A polar protein surface poses a hard problem for a binder. Water already satisfies its charges and hydroxyl groups, and any partner must compensate for the water it displaces. The target here, an ArsC family protein, offers such a site, with arginines, threonines and aspartates spread over loops and helices. The binder is a 77-residue minibinder. All structures and binding effects described here, however plausible, are predictions and have not been measured.

Target sequence: MRFFGLKTCDTCKKALKALDGQSFDAFDVRADGVNPTDLAAAHGQLGAALMNTRSTTWRGLDEAARDRDPLELLAEHPTLIKRPLIERDGVWTVGWTADVQKTVLEG

Starting binder sequence: SIIIIKLIILIIINKIISIKLKYYYKKAEEDLRRLARSGTKRERIRREDFYDNIYDSLNDVQEDNILIIKKLIKILA

In silico complex, binder last:
């Protein structure tokens, strides 16, 4: 299981507490990035849900930037990736809603 | 009925959350504009992360409430 988040993200901190005692690799989306193959796989399953259009990063983009290829945009601006981004056995999820918790914790 | 009362309460709560989100969007725009002129890169990043946490928290509650609303509507049907 791989966990992609930010140390400053409160939702990520909540998710990490719930995952305490489980074996997983944790990554920082700002420092480590998410490679193009993983972004493509996540976007293939999640589509528009992967893009955080309510983030301060999105609000700082002009209209031309918002019309670009989502995969290129997410690679250039990792803070557009909804957090936490979690991969478990090829299944990708974003956020920490009740449905996501069930999927990740009950696997 | 109790189910209808719960629906009304959840709809009102989500309207209040939407008002709070609009307030914080405006507040963030003001703060980040000011920090763009006079703040350090670290200060700007910390402020962005602060507002993003607020947005994520409020949106999560709103989305959870929408799921409950959908379930309650199915019960009434």
């Amino acid at each position: 299981m791989r966990f992609f988040g930010l140390k400053t993200c409160d939702t990520c901190k909540k998710a990490l507490k719930a995952l305490d005692g489980q074996s997983f690799d944790a990554f920082d989306v700002r420092a480590d990035g998410v490679n193009p193959t993983d972004l493509a796989a996540a976007h293939g399953q999640l589509g528009a849900a992967l893009m955080n259009t309510r983030s301060t990063t999105w609000r700082g983009l002009d209209e031309a930037a918002r019309d670009r290829d989502p995969l290129e945009l997410l690679a250039e601006h990792p803070t557009l990736i909804k957090r936490p981004l979690i991969e478990r056995d090829g299944v990708w999820t974003v956020g920490w809603t009740a449905d996501v918790q069930k999927t990740v914790l009950e696997g | 009925s109790i189910i209808i009362i719960k629906l009304i309460i959840l709809i009102i709560i989500n309207k209040i959350i939407s008002i709070k989100l609009k307030y914080y969007y405006k507040k963030a725009e003001e703060d980040l504009r000011r920090l763009a002129r006079s703040g350090t890169k670290r200060e700007r990043i910390r402020r962005e992360d602060f507002y993003d946490n607020i947005y994520d928290s409020l949106n999560d509650v709103q989305e959870d409430n929408i799921l409950i609303i959908k379930k309650l509507i199915k019960i009434l049907a």

Target residues are labelled as such throughout, and all others belong to the binder. The starting design is the first baseline. Its first helix rests Tyr25 on target Arg59 and Leu32 on target Thr56, while its second helix supplies Glu48, Asp49, Asp52, Asn53 and Asn59 to the interface.

Asn53→Lys is predicted to impair binding. In the baseline, this second-helix asparagine hydrogen-bonds to the backbone of target Thr8 and Asp10 and lies against target Cys9 and Asp10. With lysine, no reliable binding pose emerges. A short amide can both donate and accept hydrogen bonds, and a long, charged donor probably cannot reproduce its fit to the loop.

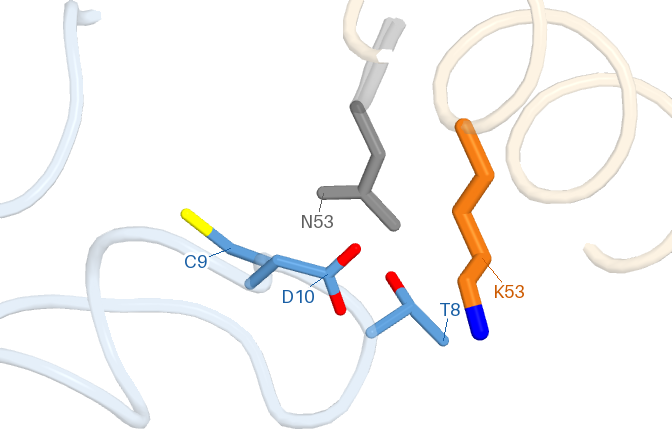
Asn53→Lys beside target Thr8, Cys9 and Asp10, with the old side chain gray, the new one orange and target residues blue. In every panel, a dashed line is a polar contact in that particular model; the description keeps to bonds found in a majority of the models.

The design Ile45→Leu + Glu48→Leu + Tyr55→Glu + Asn59→Asp is predicted to impair binding severely. Along the second helix, Glu48 had rested on target Thr56 and Asn59 had hydrogen-bonded to target Arg54, while the other two made only glancing contacts. Acids near an arginine look attractive on paper, but the complex cannot be modelled with confidence, and no single replacement can be blamed.

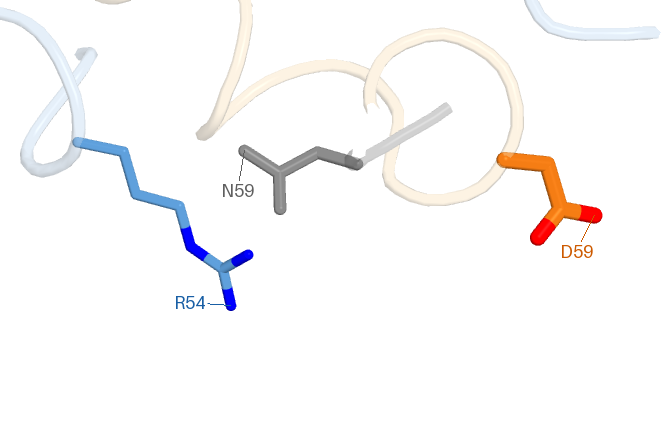
Asn59→Asp near target Arg54, with the variant laid onto the baseline pose.

Tyr25→Phe + Tyr55→Trp brings a large predicted impairment of binding. One replacement removes a hydroxyl from the ring lying on target Arg59, and the other enlarges a ring that grazes target Arg54 and Thr56. Both keep aromatic character, yet the pose becomes uncertain, a result the old contacts do not explain.

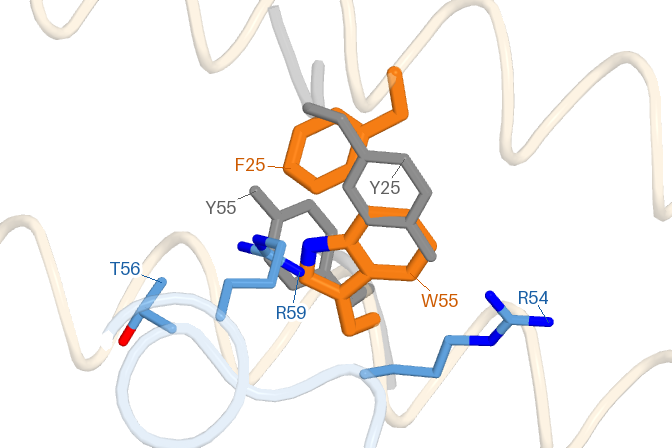
Tyr55→Trp and Tyr25→Phe with target Arg54, Thr56 and Arg59.

With Tyr55→Gln + Asp56→Thr, binding is predicted to be greatly impaired, and no dependable pose remains. Asp56 only brushes target Thr11, Asn52 and Arg83, but a carboxylate can attract an arginine without close contact. Losing that charge may matter, though the simultaneous change at position 55 clouds the inference.

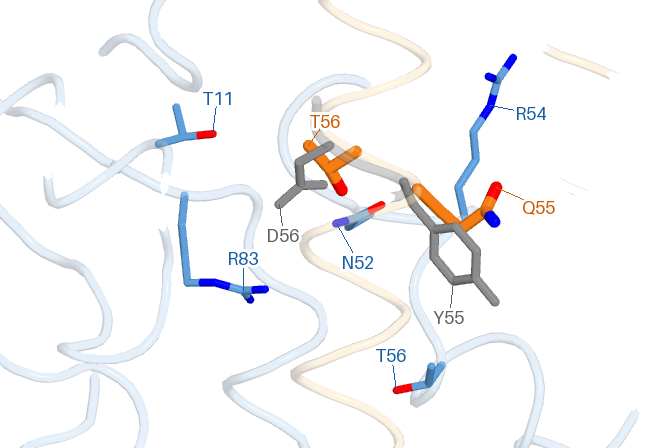
Asp56→Thr and Tyr55→Gln near target Thr11, Asn52, Arg54, Thr56 and Arg83, laid onto the baseline pose.

Asp56→Pro on its own is predicted to impair binding sharply, again leaving the binder without a settled placement. Like threonine, proline removes the charge near target Arg83. It also lacks a backbone NH and may distort the helix that carries most of the interface.

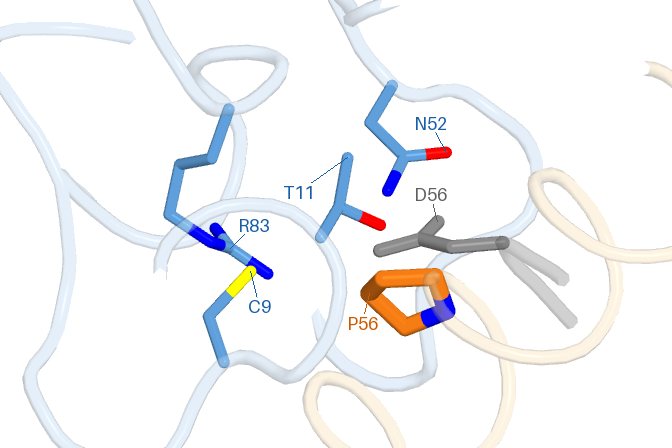
Asp56→Pro beside target Cys9, Thr11, Asn52 and Arg83.

Leu21→Tyr + Asn53→His + Asn59→Trp + Asp64→Leu is predicted to impair binding heavily. Leu21, on the first helix, had only skimmed target Arg54, and Asp64 had no regular partner. The likelier trouble is that rings displace two hydrogen-bonding amides, one at the target's Thr8 loop and one at target Arg54, but there is no trustworthy pose to confirm it.

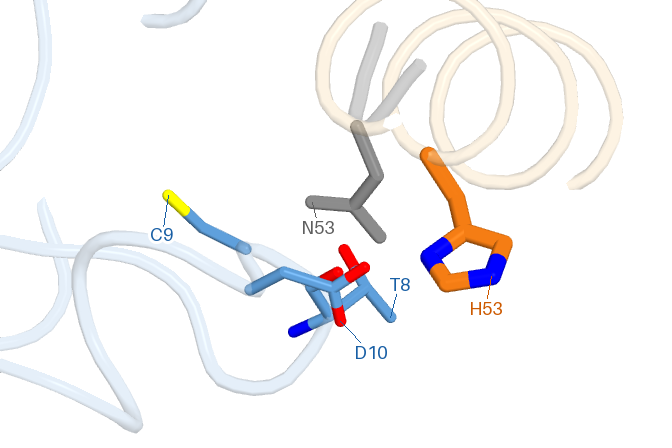
Asn53→His next to target Thr8, Cys9 and Asp10.

For Ile45→Phe + Asn53→Gln, the prediction is strongly impaired binding. Ile45 had scarcely reached target Arg30. Glutamine keeps the amide of Asn53 but extends it by a methylene, and the failure to find a convincing pose suggests that reach matters as well as chemistry. The new phenylalanine could also contribute.

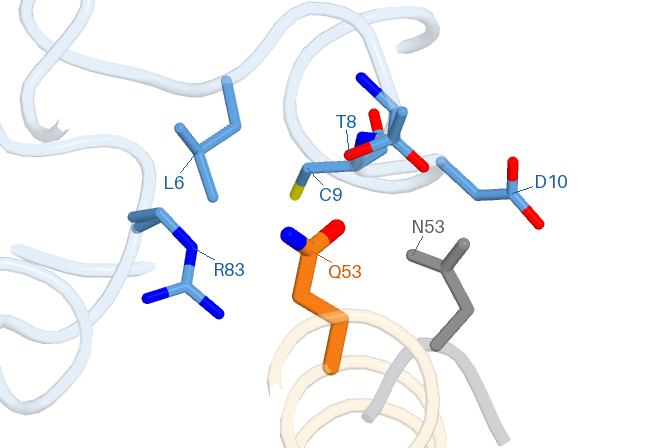
Asn53→Gln near target Leu6, Thr8, Cys9, Asp10 and Arg83, laid onto the baseline pose.

Tyr51→Ala + Asp52→Arg + Asn53→Thr + Asp60→Ser is predicted to impair binding by a wide margin, and its pose is unresolved. Tyr51 and Asp60 had little or no contact. Asp52, however, had nestled against target Ser55 and Thr56, hydrogen-bonding to both the backbone and the side chain of that threonine. Arginine is a poor substitute for such a compact acceptor, and the neighbouring asparagine is lost too.

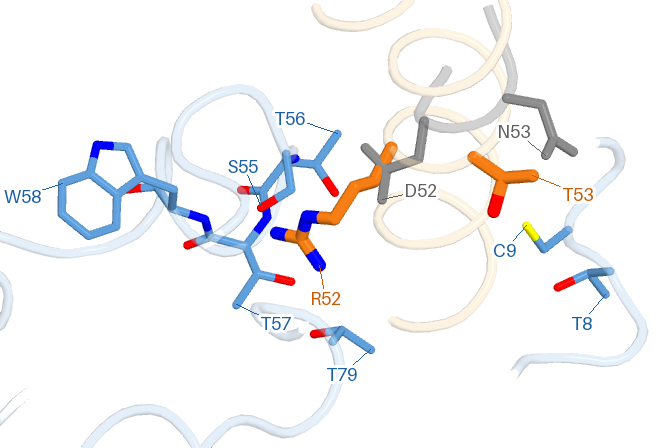
Asp52→Arg and Asn53→Thr near target Thr8, Cys9, Ser55 and Thr56, laid onto the baseline pose.

A large impairment of binding is predicted for Glu48→Leu + Asp52→Trp + Asn53→Tyr. Three polar side chains facing target Thr56 and the target's Thr8 loop give way to bulkier or greasier ones, and no credible complex results. Added hydrophobic surface apparently cannot stand in for closely fitted hydrogen bonds here. The starting design is still the baseline.

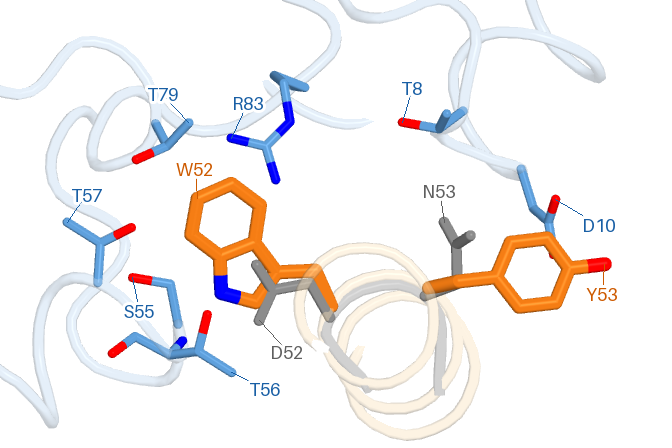
Asn53→Tyr and Asp52→Trp near target Thr8, Asp10, Ser55 and Thr56, laid onto the baseline pose.

Glu48→Gln + Asn59→Thr is predicted to improve binding. Gln48 lies on target Thr56 as the glutamate did, while Thr59 keeps contact with target Arg54 without the former hydrogen bond. No new contact accounts for the gain, although a neutral amide may be cheaper to shield from water than a carboxylate. This design becomes the baseline.

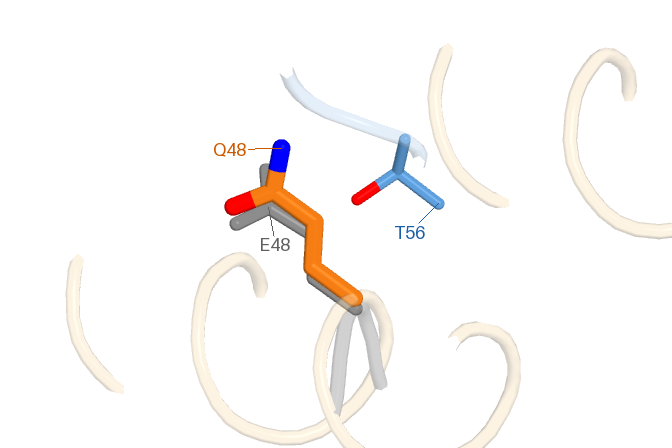
Glu48→Gln against target Thr56.

Ile45→Leu + Glu63→Phe is predicted to impair binding. Both second-helix positions go from marginal contact to real packing, Leu45 on target Arg30 and Phe63 on target Arg54. New hydrogen bonds link Gln48 to target Thr57, and the backbone of Tyr55 and Leu58 to target Arg54. Meanwhile Tyr25, Gln48 and Thr59 lose their packing on target Arg59, Thr56 and Arg54, respectively. The binder seems to shift into a less favorable position, and the pair is dropped.

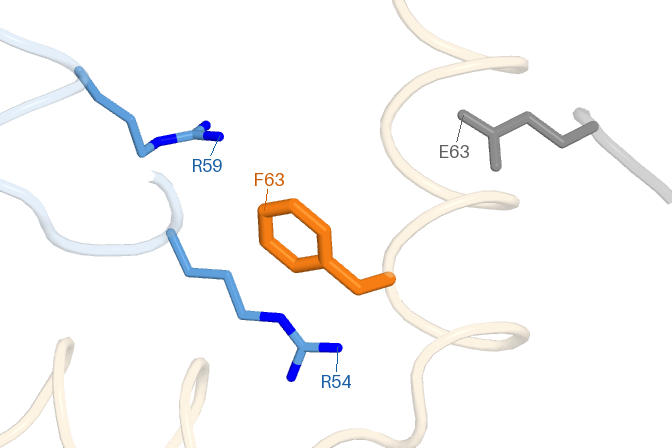
Phenylalanine replacing Glu63, with target Arg54 and Arg59 and the baseline binder laid onto the new pose.

With Tyr25→Ser + Glu29→Asp + Gln62→Glu, binding is predicted to improve. Ser25 gives up most of the tyrosine's contact with target Arg59, but Asp29, one turn along the first helix, now forms a salt bridge to that arginine. Glu62 forms another to target Arg54, while Thr59 loses its packing there. Neither Glu29 nor Gln62 had a steady partner, so the new charge pairs plausibly explain the gain. All three replacements enter the baseline.

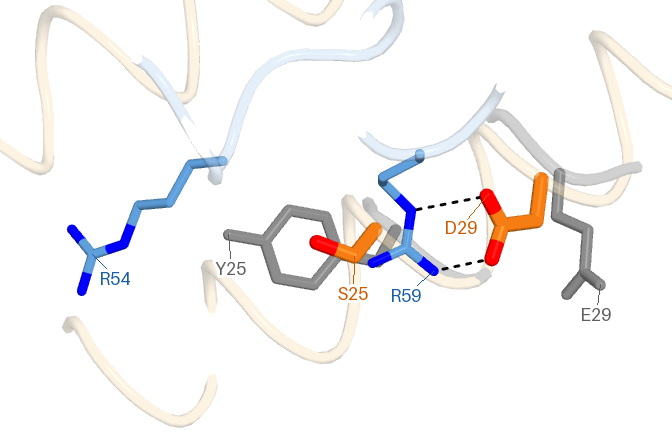
Tyr25→Ser and Glu29→Asp with target Arg54 and Arg59.

Leu21→Phe + Glu62→Ile + Glu63→Trp is predicted to impair binding greatly. Phe21 gains packing on target Arg54, but Ile62 cannot keep the salt bridge, and a hydrogen bond that Thr59 makes to this arginine in the current baseline also disappears. Trp63 merely grazes target Thr97. Target Arg54 appears better served by polar partners than by a nearby ring.

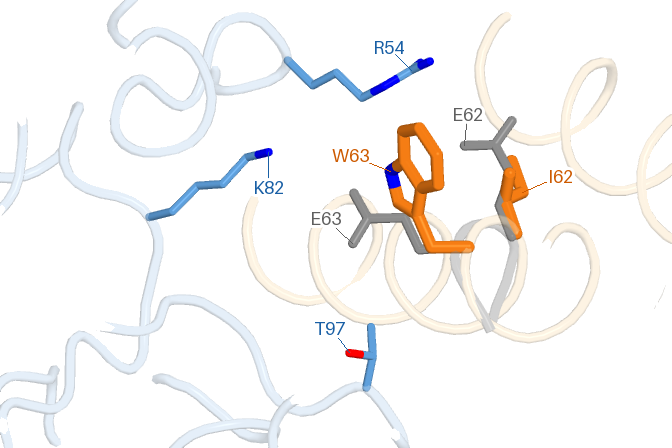
Glu63→Trp and Glu62→Ile near target Arg54, Lys82 and Thr97.

The pair Tyr55→Phe + Glu63→Lys is predicted to impair binding drastically, with no reliable pose. Tyr55, which by now rests on target Arg54, loses its hydroxyl. Glu63, at the edge of target Lys82 and Thr97, reverses its charge. Repulsion from the target's basic residues is possible, but the two effects cannot be separated.

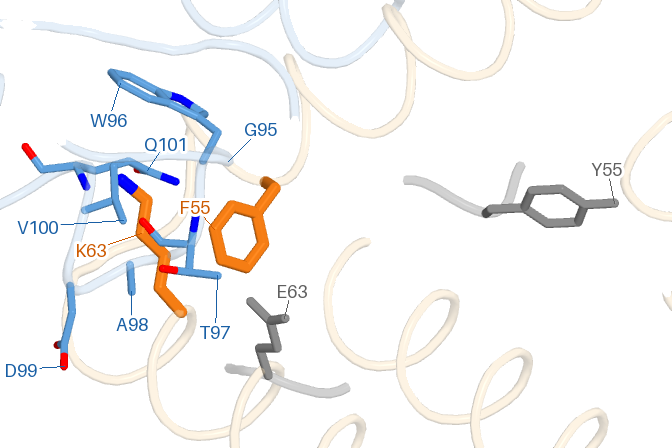
Tyr55→Phe and Glu63→Lys with the target stretch from Gly95 to Gln101, laid onto the baseline pose.

Ser25→Ala + Leu32→Arg + Gln48→Glu + Glu62→Tyr leaves predicted binding badly impaired. Ala25 and Glu48 keep much the same contacts as before, but Tyr62 abandons the salt bridge to target Arg54. Arg32 loses the leucine's packing on target Thr56 and brings a positive charge near target Arg59. Asp52 also stops packing on target Thr56. Its new salt bridge to target Arg83, and packing by Tyr55 on target Ser55, evidently do not compensate.

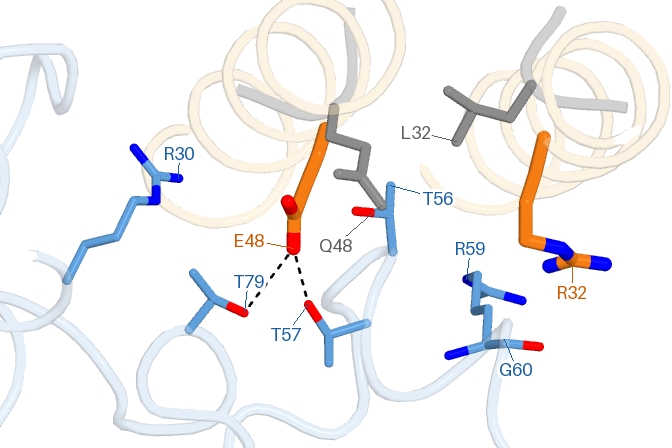
Gln48→Glu and Leu32→Arg near target Arg30, Thr56, Thr57 and Arg59.

Asp60→Thr is predicted to improve binding. In the current baseline, this second-helix aspartate hydrogen-bonds to the backbone of target Trp96 and lies against target Trp96 and Thr97. Threonine keeps only the packing on target Thr97, and Asp56 loses a hydrogen bond to target Asn52. The contacts alone therefore do not explain the gain; perhaps the partly buried charge cost more than its hydrogen bond repaid. Thr60 joins the baseline.

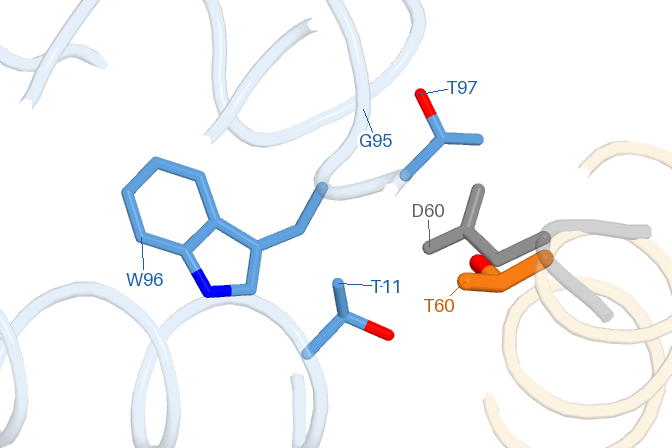
Asp60→Thr beside target Thr11, Gly95, Trp96 and Thr97.

Ala28→Thr + Glu62→Ala + Glu63→Phe + Leu67→His is predicted to impair binding. Thr28 packs against target Arg59, which also gains hydrogen bonds from Ser25, while Phe63 and Asp64 settle on target Thr97 and Ala98. However, His67 loosens the leucine's contact with target Asp99, target Arg54 loses its bonds to both Glu62 and Thr59, and Asp56 loses a salt bridge to target Arg83. The broken charge pairs probably outweigh the additions.

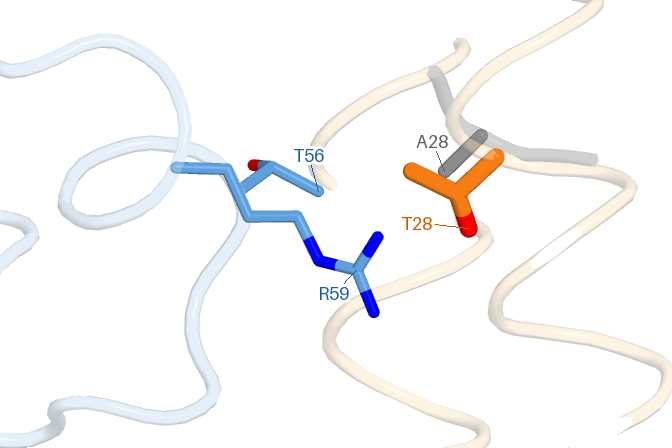
Ala28→Thr near target Thr56 and Arg59.

Lys22→Asp is predicted to leave binding essentially unchanged. Neither side chain at this first-helix position has a lasting contact with the target, which fits the indifference to charge reversal. The baseline keeps its lysine.

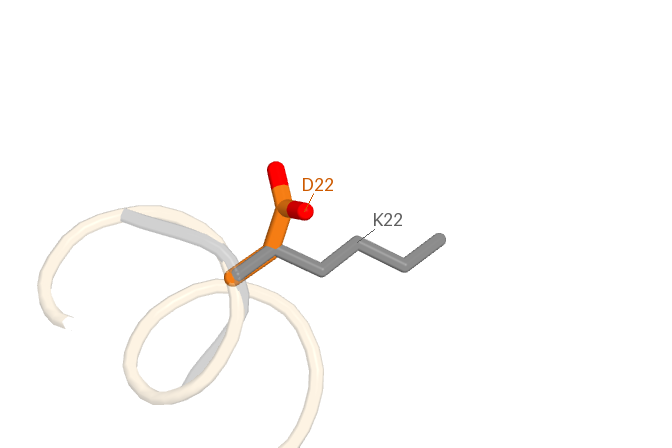
Lys22→Asp, with no target residue close enough to be drawn.

Ile11→Lys + Lys22→Asp + Arg44→Phe + Tyr55→Ile is predicted to improve binding. Only position 55 touches the target, where isoleucine takes over the tyrosine's packing on target Arg54. Elsewhere, Ser25 moves against target Arg59 and Asp56 regains its hydrogen bond to target Asn52. A smaller side chain may let the helix settle more closely, but the remote replacements could also act through the binder's fold. All four are kept.

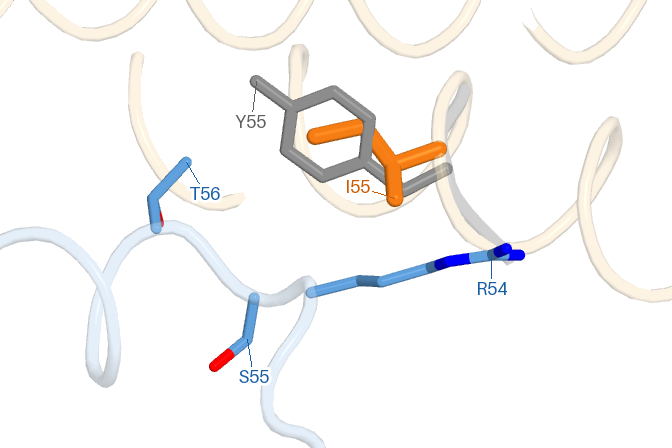
Tyr55→Ile beside target Arg54, Ser55 and Thr56.

This design is the best overall, with a confidently modelled interface and far better predicted binding than the start. It carries Ile11→Lys + Lys22→Asp + Tyr25→Ser + Glu29→Asp + Arg44→Phe + Glu48→Gln + Tyr55→Ile + Asn59→Thr + Asp60→Thr + Gln62→Glu.

Final binder sequence: SIIIIKLIILKIINKIISIKLDYYSKKADEDLRRLARSGTKREFIRRQDFYDNIIDSLTTVEEDNILIIKKLIKILA

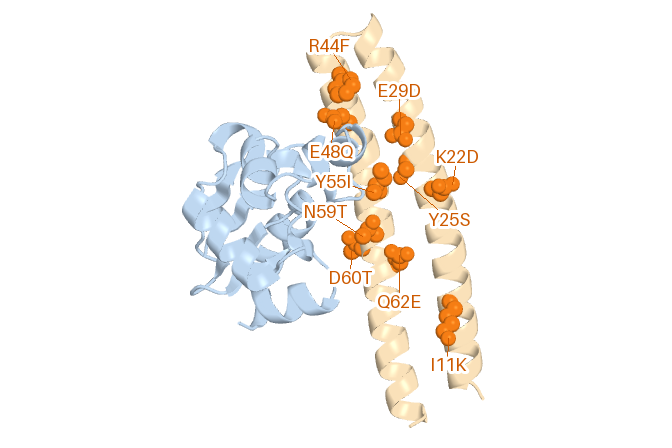
The whole final complex, with the target pale blue, the binder pale orange and side chains that differ from the start as orange spheres.

For this target, the predictions favor a core of short polar side chains on the second helix. Asn53 meets the backbone of target Thr8 and Asp10, and Asp52 hydrogen-bonds to target Thr56. Every design that replaces either one loses its pose, though most carry other replacements too. Asp49, never varied, engages target Thr8 and Arg30.

Around that core, the predictions favor carboxylates within reach of the target's arginines: Asp29 for target Arg59, Asp56 for target Arg83 and Glu62 for target Arg54. Modest, uncharged side chains complete the fit, with Leu32 and Gln48 at target Thr56, Ile55 and Thr59 at target Arg54, Thr60 at target Thr97 and Leu67 at target Asp99.

The predictions weigh against bulky or basic residues at positions 52 and 53, proline within the binding helix, and giving up the acid at position 62. Designs with an aromatic ring or lysine at position 63 also fare worse, although none tests that change alone. On this polar surface, extra packing is not expected to pay when it comes at the cost of a well-placed charge pair.